The target is a bacterial ChrR-like cupin domain-containing protein: MPKPELEFHTPSEEWSSAGTPGIWDRRLSHDPDTGDTTAFQRYEPGAASAPVVITHDFWEEVILLDGDLHDITAARTFTAGMYACRPPCMPHGPYRSETGCLMFVTTRY

The starting antibody Fv, numbered sequentially along each chain: VH: QVQLVESGGGVVQPGRSLRLSCAASGFTFSRSNMHWVRQAPGKGLEWVAVIRFGGGEKYSVDSVKGRFTISRDNSKNTLFLQMNSLRAEDTAVYYCAKNGKGRFPWLRLGVWGQGTTVTVSS VL: QSVLTQPPSVSAAPGQKVTISCSGSSSIDEYYIASWYQQLPGTAPKLLIYDDKLRASGIPDRFSGSKSGTSTTLGITGLQTGDEADYYCGTADVYKGVTVFGGGTKLTVL

Predicted structure:
């Protein structure tokens, strides 16, 4: 089943755990056949991903909507308006956010 | 169609070795985390081991550490479990499984094989 | 000692509703993400529910999942005799894939 064809609507306000303290996903759309997903992701102030380099088997595109995200490996801080396009198997992170952040994320196979 | 087919099971004496294989098709094998899960007769599921894609990190349940080694050959789309120093409590159906899809693909076992039976008895 | 605890069995009549609980021990934090697996008699397990409440492809909407704190629940409405199976909850490390299962729940449809 592809993602639903929906016009502008008010999405669910529900935030679900991303498996790490202080990191949350708010799912906007999902295709259960492919796994393709669009979501917001939020870091609470001071939240950090696990202390490991992240890799995954999908394309991931992210735009940082608000706040800061620090890449610990690269020793760089990203801010609102910045964009990432990650192919499968690309190593990235780990991350932390001092002030918290909000991201718009797509996952595509 | 994603398919996983296990082989290599059999009846062996304690202390002996077996090597299980899992032939994979219908997906990009080299991009998947692959798992072994076992189920003793009349018992529940027990996760045994995972090998992450890229041929890197391996993790296993404590009861098999030092005895079992998970490995993969990406050129042949094949997952392996080398089982040494087998004990009676290793008797089980052994399933091959791959990760799921989505935002958190590593959190679940999306596709399972039919299993291969290992019996360890004297 | 299972990290995830399930009742060993549940039963109900055709057409009824059941719930199956899965309780995390003190070593499971509230941020874990749950999956559910169905194992029909004589077959391999299959993924039923993932990410706490999303249904796997082809799973009818009478199956549902929910999570509150360290506890998760599988709900099945409109029970059918073909739903007789063992049901396992599970969770894994987000980055490594290290996995644990609950002890399983046998559903009998009477």
């Amino acid at each position: 089943m592809p993602k639903p064809e929906l016009e502008f609507h008010t999405p669910s306000e529900e935030w679900s755990s991303a498996g790490t303290p202080g990191i949350w996903d708010r799912r906007l759309s999902h295709d259960p056949d492919t796994g393709d997903t669009t979501a917001f992701q939020r870091y609470e102030p001071g939240a950090a991903s696990a202390p490991v380099v992240i890799t995954h088997d999908f394309w991931e595109e992210v735009i940082l909507l608000d706040g800061d995200l620090h890449d610990i490996t690269a020793a760089r801080t990203f801010t609102a308006g910045m964009y990432a396009c990650r192919p499968p198997c690309m190593p990235h992170g780990p991350y932390r956010s001092e002030t918290g952040c909000l991201m718009f994320v797509t996952t595509r196979y | 169609q994603v398919q996983l087919v296990e082989s290599g099971g059999g009846v062996v004496q304690p202390g002996r070795s077996l090597r299980l294989s899992c032939a994979a098709s219908g997906f990009t094998f080299s991009r998947s985390n692959m798992h072994w899960v076992r189920q003793a007769p009349g018992k529940g599921l027990e996760w045994v081991a995972v090998i992450r894609f890229g041929g890197g990190e391996k993790y296993s349940v404590d009861s098999v550490k030092g005895r079992f080694t998970i490995s993969r050959d990406n050129s042949k789309n094949t997952l392996f479990l080398q089982m040494n120093s087998l004990r009676a409590e290793d008797t089980a159906v052994y399933y091959c499984a791959k990760n799921g899809k989505g935002r958190f693909p590593w959190l679940r076992l999306g596709v399972w094989g039919q299993g291969t039976t290992v019996t360890v008895s004297s | 000692q299972s990290v995830l605890t399930q009742p060993p069995s549940v039963s109900a009549a055709p057409g009824q509703k059941v719930t199956i609980s899965c309780s995390g021990s003190s070593s499971i934090d509230e941020y874990y993400i749950a999956s559910w697996y169905q194992q029909l008699p004589g077959t391999a397990p299959k993924l039923l529910i993932y990410d706490d409440k999303l249904r796997a492809s082809g799973i009818p909407d009478r199956f549902s999942g929910s999570k509150s704190g360290t506890s998760t629940t599988l709900g099945i409405t409109g029970l059918q005799t073909g739903d007789e199976a063992d049901y396992y909850c599970g969770t894994a490390d987000v980055y490594k894939g290290v996995t644990v299962f609950g002890g399983g729940t046998k559903l009998t449809v009477l």

Nothing was measured in an assay; all structures and effects on binding are a model's predictions.

## Step 1: Across the VH loops

VH Arg31Ser/Arg52Leu/Trp106Phe was predicted to bind far worse than the starting design, which remained the baseline. Arg31 had rested against target Pro88 and Cys89, while Arg52 and Trp106 had hydrogen-bonded to target Thr55. Leucine and phenylalanine side chains cannot donate such bonds, which may have mattered, but the variant could not be placed reliably.

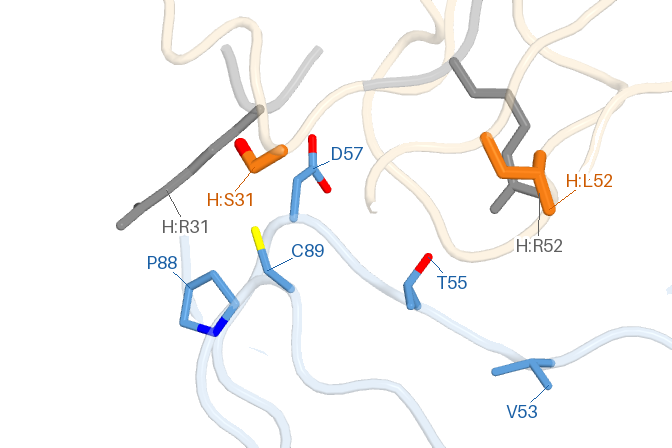
VH Arg31Ser/Arg52Leu, with old side chains gray, new ones orange, and target residues including Thr55, Pro88 and Cys89 blue. These views use one predicted model apiece and draw its polar contacts as dashes; the text follows the consensus of the predictions, so the two can differ.

## Step 2: CDR-H3 and the VL framework

VH Arg103Ser with VL Tyr50Pro gave a large predicted loss. Arg103 had formed salt bridges with target Asp25 and Glu60, which a short, neutral serine cannot do. Proline removed the tyrosine that had packed against and hydrogen-bonded to target His30. No dependable complex emerged to show the new contacts.

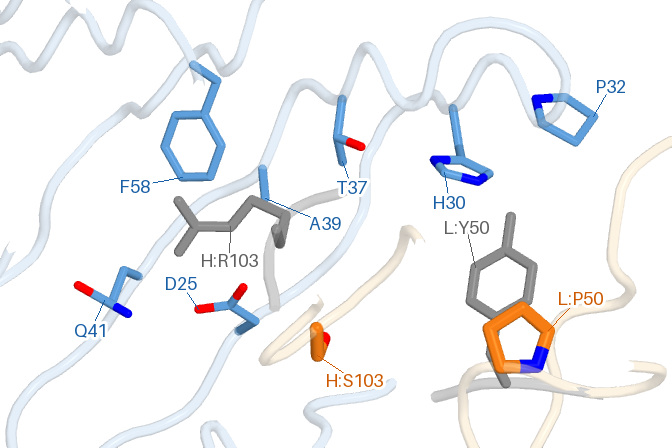
VH Arg103Ser and VL Tyr50Pro, overlaid on the baseline pose near target Asp25, His30 and Thr37.

## Step 3: Arginine, aspartate and proline

Predicted affinity fell sharply with VH Gly100Arg and VL Tyr31Asp/Tyr50Pro. VL Tyr31 had lain against target Thr20, Pro21 and Trp24, a surface probably better suited to a ring than to a carboxylate. However, the binding geometry was uncertain, and the recurring proline could also have been responsible.

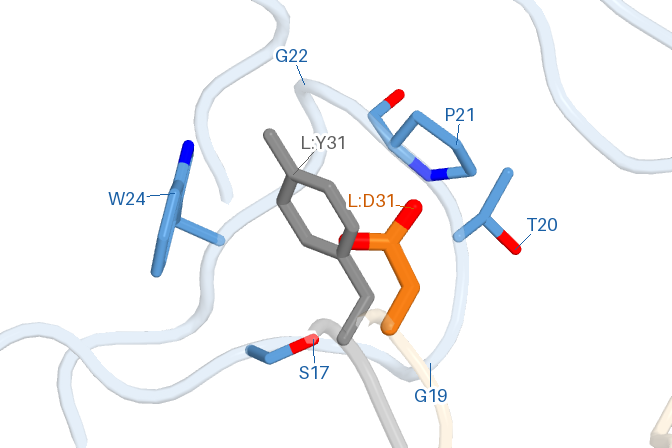
VL Tyr31Asp beside target Ser17, Thr20, Pro21 and Trp24.

## Step 4: Related side chains in CDR-H3

VH Lys101Arg/Phe104Tyr was predicted to bind better and became the baseline. Arg101 touched target Thr34 and Tyr109, as lysine had. Tyr104 kept the packing against target Ala18 and added packing and a hydrogen bond with target Asp25. Offering a hydroxyl to this carboxylate plausibly helped, although neither mutation was tested alone. Elsewhere, VH Arg52 lost its bond to target Thr55, and VH Trp106 its packing against target His56 and Asp57.

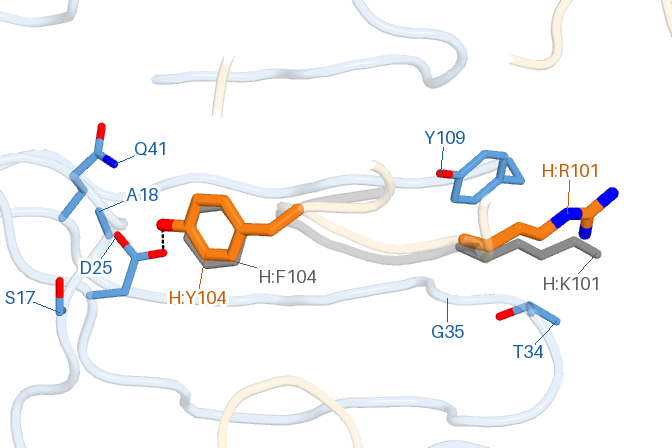
VH Lys101Arg/Phe104Tyr with target Ala18, Asp25, Thr34 and Tyr109.

## Step 5: CDR-H2 and CDR-H3

Predicted binding was weaker with VH Arg52His/Phe53Met/Arg101Tyr. His52 made no lasting contact, while Met53 preserved packing against target His56 and Asp57 and added Cys89. Tyr101 gave up target Thr34 and Tyr109 and only grazed Asp33 and Gly35, suggesting that a flexible, cationic side chain fitted there better.

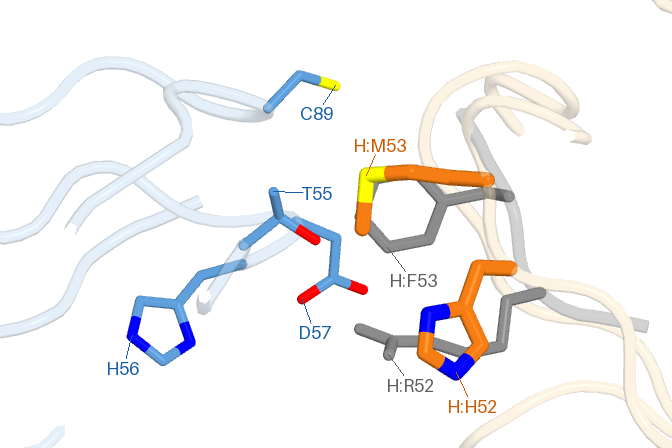
VH Arg52His/Phe53Met near target Thr55, His56, Asp57 and Cys89.

## Step 6: Around target Gly19

VH Leu107Phe with VL Ile33Val/Gly97Gln brought a predicted gain and was carried forward. Phe107 reached target Gly19, whereas leucine had made no stable contact. The smaller Val33 kept target Ser17 but released Ala18 and Gly19, and VL Gln97 brushed target Val52. A flat ring can lie close against glycine's exposed backbone, so VH may have usefully taken over this patch from VL.

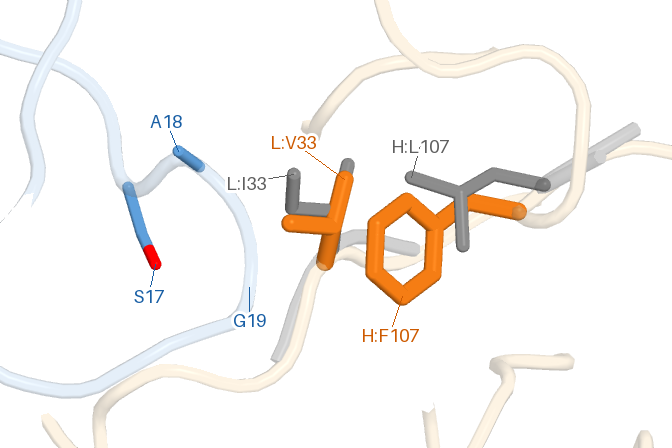
VH Leu107Phe and VL Ile33Val beside target Ser17, Ala18 and Gly19.

## Step 7: CDR-H1 and CDR-L2

VH Arg31Tyr with VL Leu54Gln/Ser57His was predicted to be damaging. The local contacts did not explain this: VH Tyr31 added target Asp57, Gln54 exchanged packing for a hydrogen bond with target Arg27, and His57 kept the bond to target Asp33. Elsewhere, VH Phe53 lost target His56 and VH Arg103 lost target Thr107.

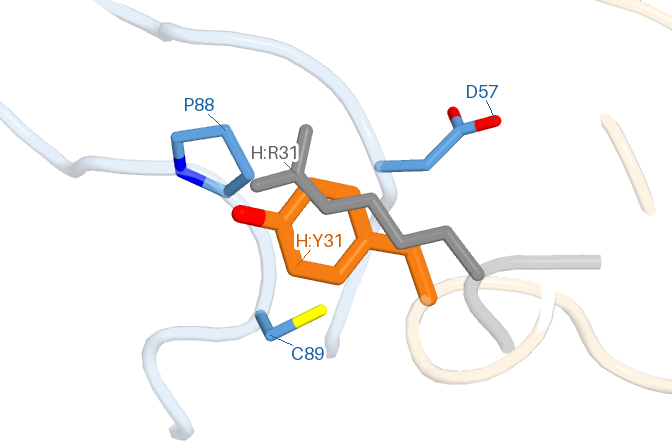
VH Arg31Tyr with target Asp57, Pro88 and Cys89.

## Step 8: Around target Asp25

With VH Arg103Leu/Tyr104Asn and VL Ser57Lys, predicted affinity fell. Leu103 packed against target Asp25 and Thr37 but could not form the salt bridges, probably leaving the acidic patch poorly matched. Asn104 still bonded to target Asp25, yet lost the ring's packing and a bond to target Gln41. Lys57 gave up the hydrogen bond to target Asp33 despite its complementary charge.

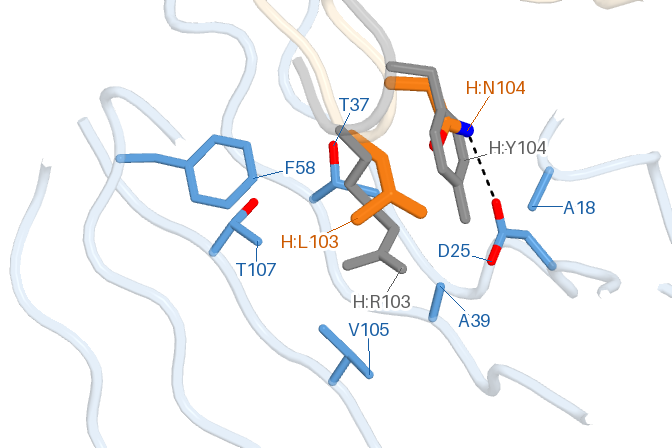
VH Arg103Leu/Tyr104Asn among target Ala18, Asp25, Thr37 and Val105.

## Step 9: Three VH arginines

VH Arg31Ile/Arg52Lys/Arg108Lys was predicted to be advantageous and became the baseline. Ile31 kept target Cys89 and traded Pro88 for Asp57, while neither lysine held a contact. Elsewhere, VH Pro105 gained packing against target Phe58, as did VH Arg103 against target Asp25. Either the compact isoleucine or a resettled CDR-H3 might have contributed.

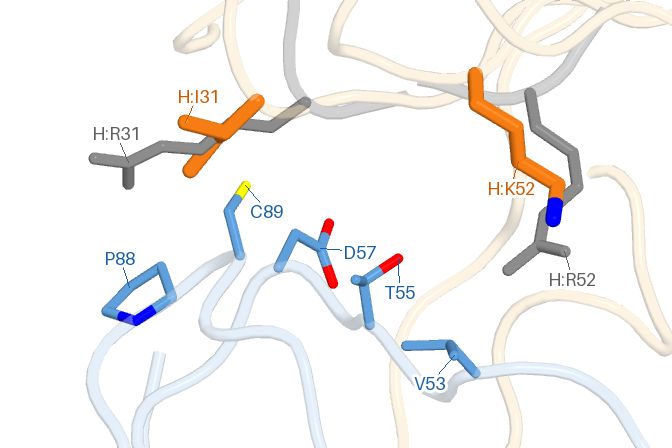
VH Arg31Ile/Arg52Lys near target Thr55, Asp57, Pro88 and Cys89.

## Step 10: Two prolines and a phenylalanine

Predicted affinity rose with VH Asn99Pro and VL Ala56Pro/Thr99Phe, and all three were kept. None of these positions steadily touched the target just before or after the change, so contacts offered no explanation. Proline restricts the backbone and might have helped hold the loops in shape.

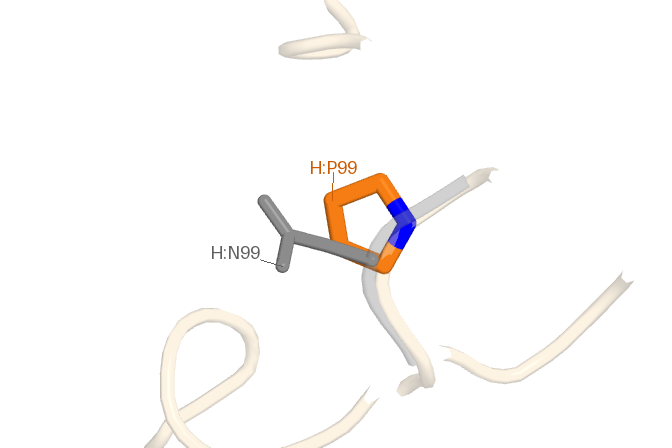
VH Asn99Pro, with no target residue near enough to draw.

## Step 11: Aromatic rings in CDR-H3 and CDR-L2

VH Gly100His/Arg101Tyr with VL Leu54Tyr was predicted to bind far worse. Tyr101 spread over target Pro32 through Gly35 and bonded to the backbone there, while His100 found no stable partner. However, VL positions 50 and 54 both stopped packing against target His30, and VH Pro105 left target Phe58. Extra contacts at one site may have come at the expense of the wider fit.

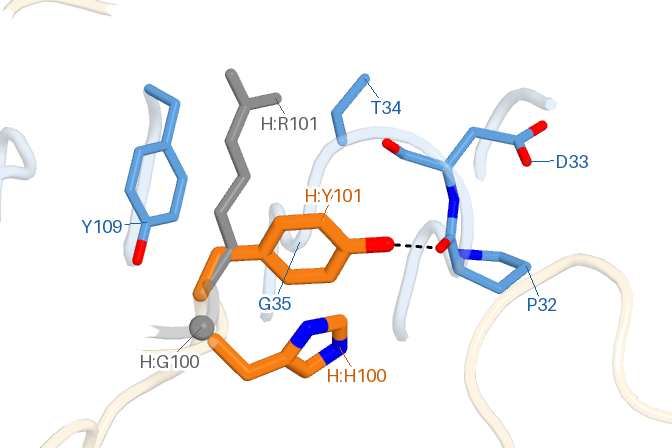
VH Gly100His/Arg101Tyr beside target Pro32, Asp33, Thr34 and Tyr109.

## Step 12: Three VH rings

VH Phe53Met/Tyr104Asn/Pro105Gly produced a predicted loss. Met53 added target His56, but Asn104 lost the bonds to target Asp25 and Gln41, and Gly105 no longer reached target Phe58. Glycine may also have loosened the loop.

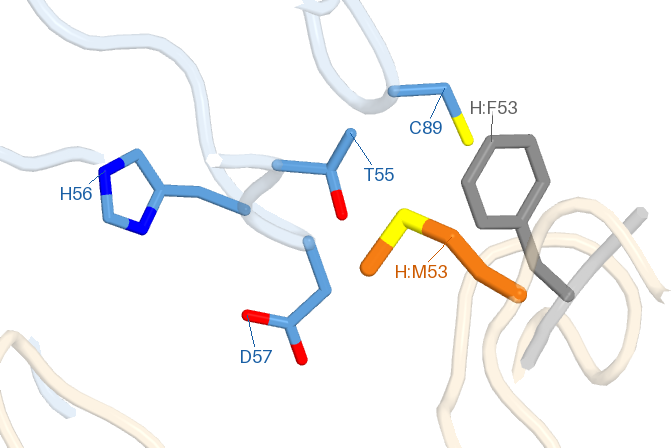
VH Phe53Met with target Thr55, His56, Asp57 and Cys89.

## Step 13: CDR-H2, CDR-L2 and CDR-L3

VH Phe53Leu with VL Leu54Ile/Tyr95His weakened predicted binding. Leu53 and Ile54 retained their predecessors' contacts, and Leu53 added target His56. His95 kept target Pro51 but lost Ala50, so a smaller, more polar ring may have covered this nonpolar patch less well.

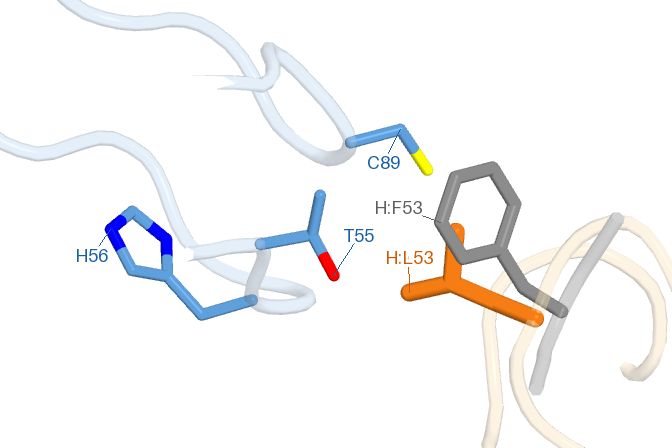
VH Phe53Leu beside target Thr55, His56 and Cys89.

## Step 14: CDR-H1, CDR-H3 and CDR-L3

VH Ile31Leu/Phe107Trp with VL Tyr95Asn was predicted to be severely damaging. Leu31 kept target Cys89 but lost Asp57, and the bulkier Trp107 gained nothing beyond target Gly19. Asn95 only skimmed target Ala50 and Pro51, again suggesting a preference for a larger ring, though the effects could not be separated.

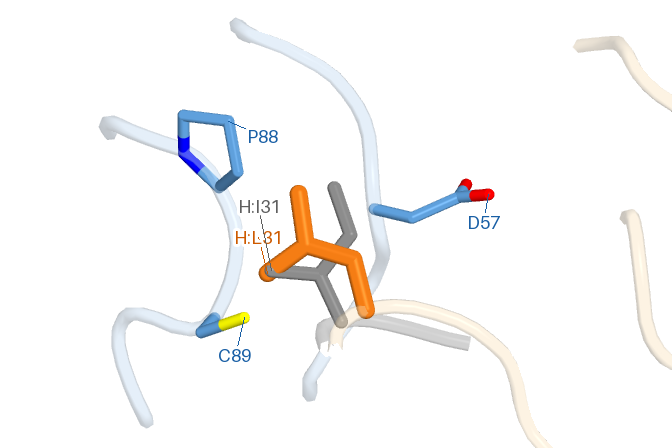
VH Ile31Leu near target Asp57, Pro88 and Cys89.

## What the predictions favor

The best design combined steps 4, 6, 9 and 10 and was predicted to bind far better than the start: VH: QVQLVESGGGVVQPGRSLRLSCAASGFTFSISNMHWVRQAPGKGLEWVAVIKFGGGEKYSVDSVKGRFTISRDNSKNTLFLQMNSLRAEDTAVYYCAKPGRGRYPWFKLGVWGQGTTVTVSS VL: QSVLTQPPSVSAAPGQKVTISCSGSSSIDEYYVASWYQQLPGTAPKLLIYDDKLRPSGIPDRFSGSKSGTSTTLGITGLQTGDEADYYCGTADVYKQVFVFGGGTKLTVL

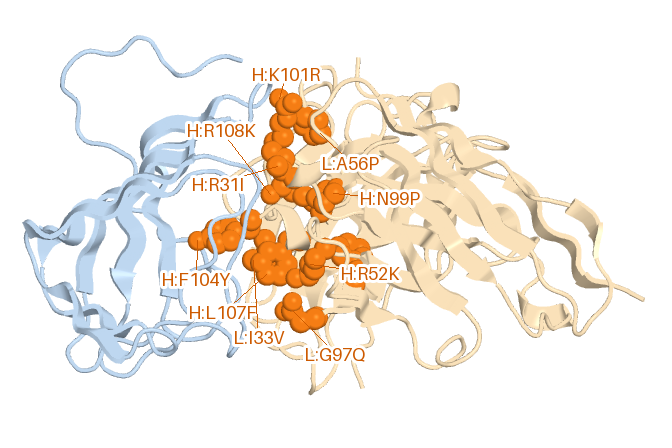
The final complex, with the target pale blue, the binder pale orange and mutated side chains as orange spheres.

Because mutations always came in groups, preferences at single positions are inferences. In CDR-H3, the predictions favor a cation at VH Arg103 for target Asp25 and Glu60, beside a hydrogen-bonding ring at VH Tyr104 for target Asp25 and Gln41. Around these, they favor a long, flexible VH Arg101 against target Thr34 and Tyr109, a rigid VH Pro105 against target Phe58, and a flat VH Phe107 over target Gly19.

Beyond that loop, they favor nonpolar VH Ile31 and Phe53 near target Cys89, VL Tyr31 against target Pro21 and Trp24, VL Tyr50 and Leu54 around target His30, and VL Tyr95 over target Ala50 and Pro51. They argue against combinations that neutralize VH Arg103, put tyrosine at VH position 101, or replace the interface tyrosines with smaller residues.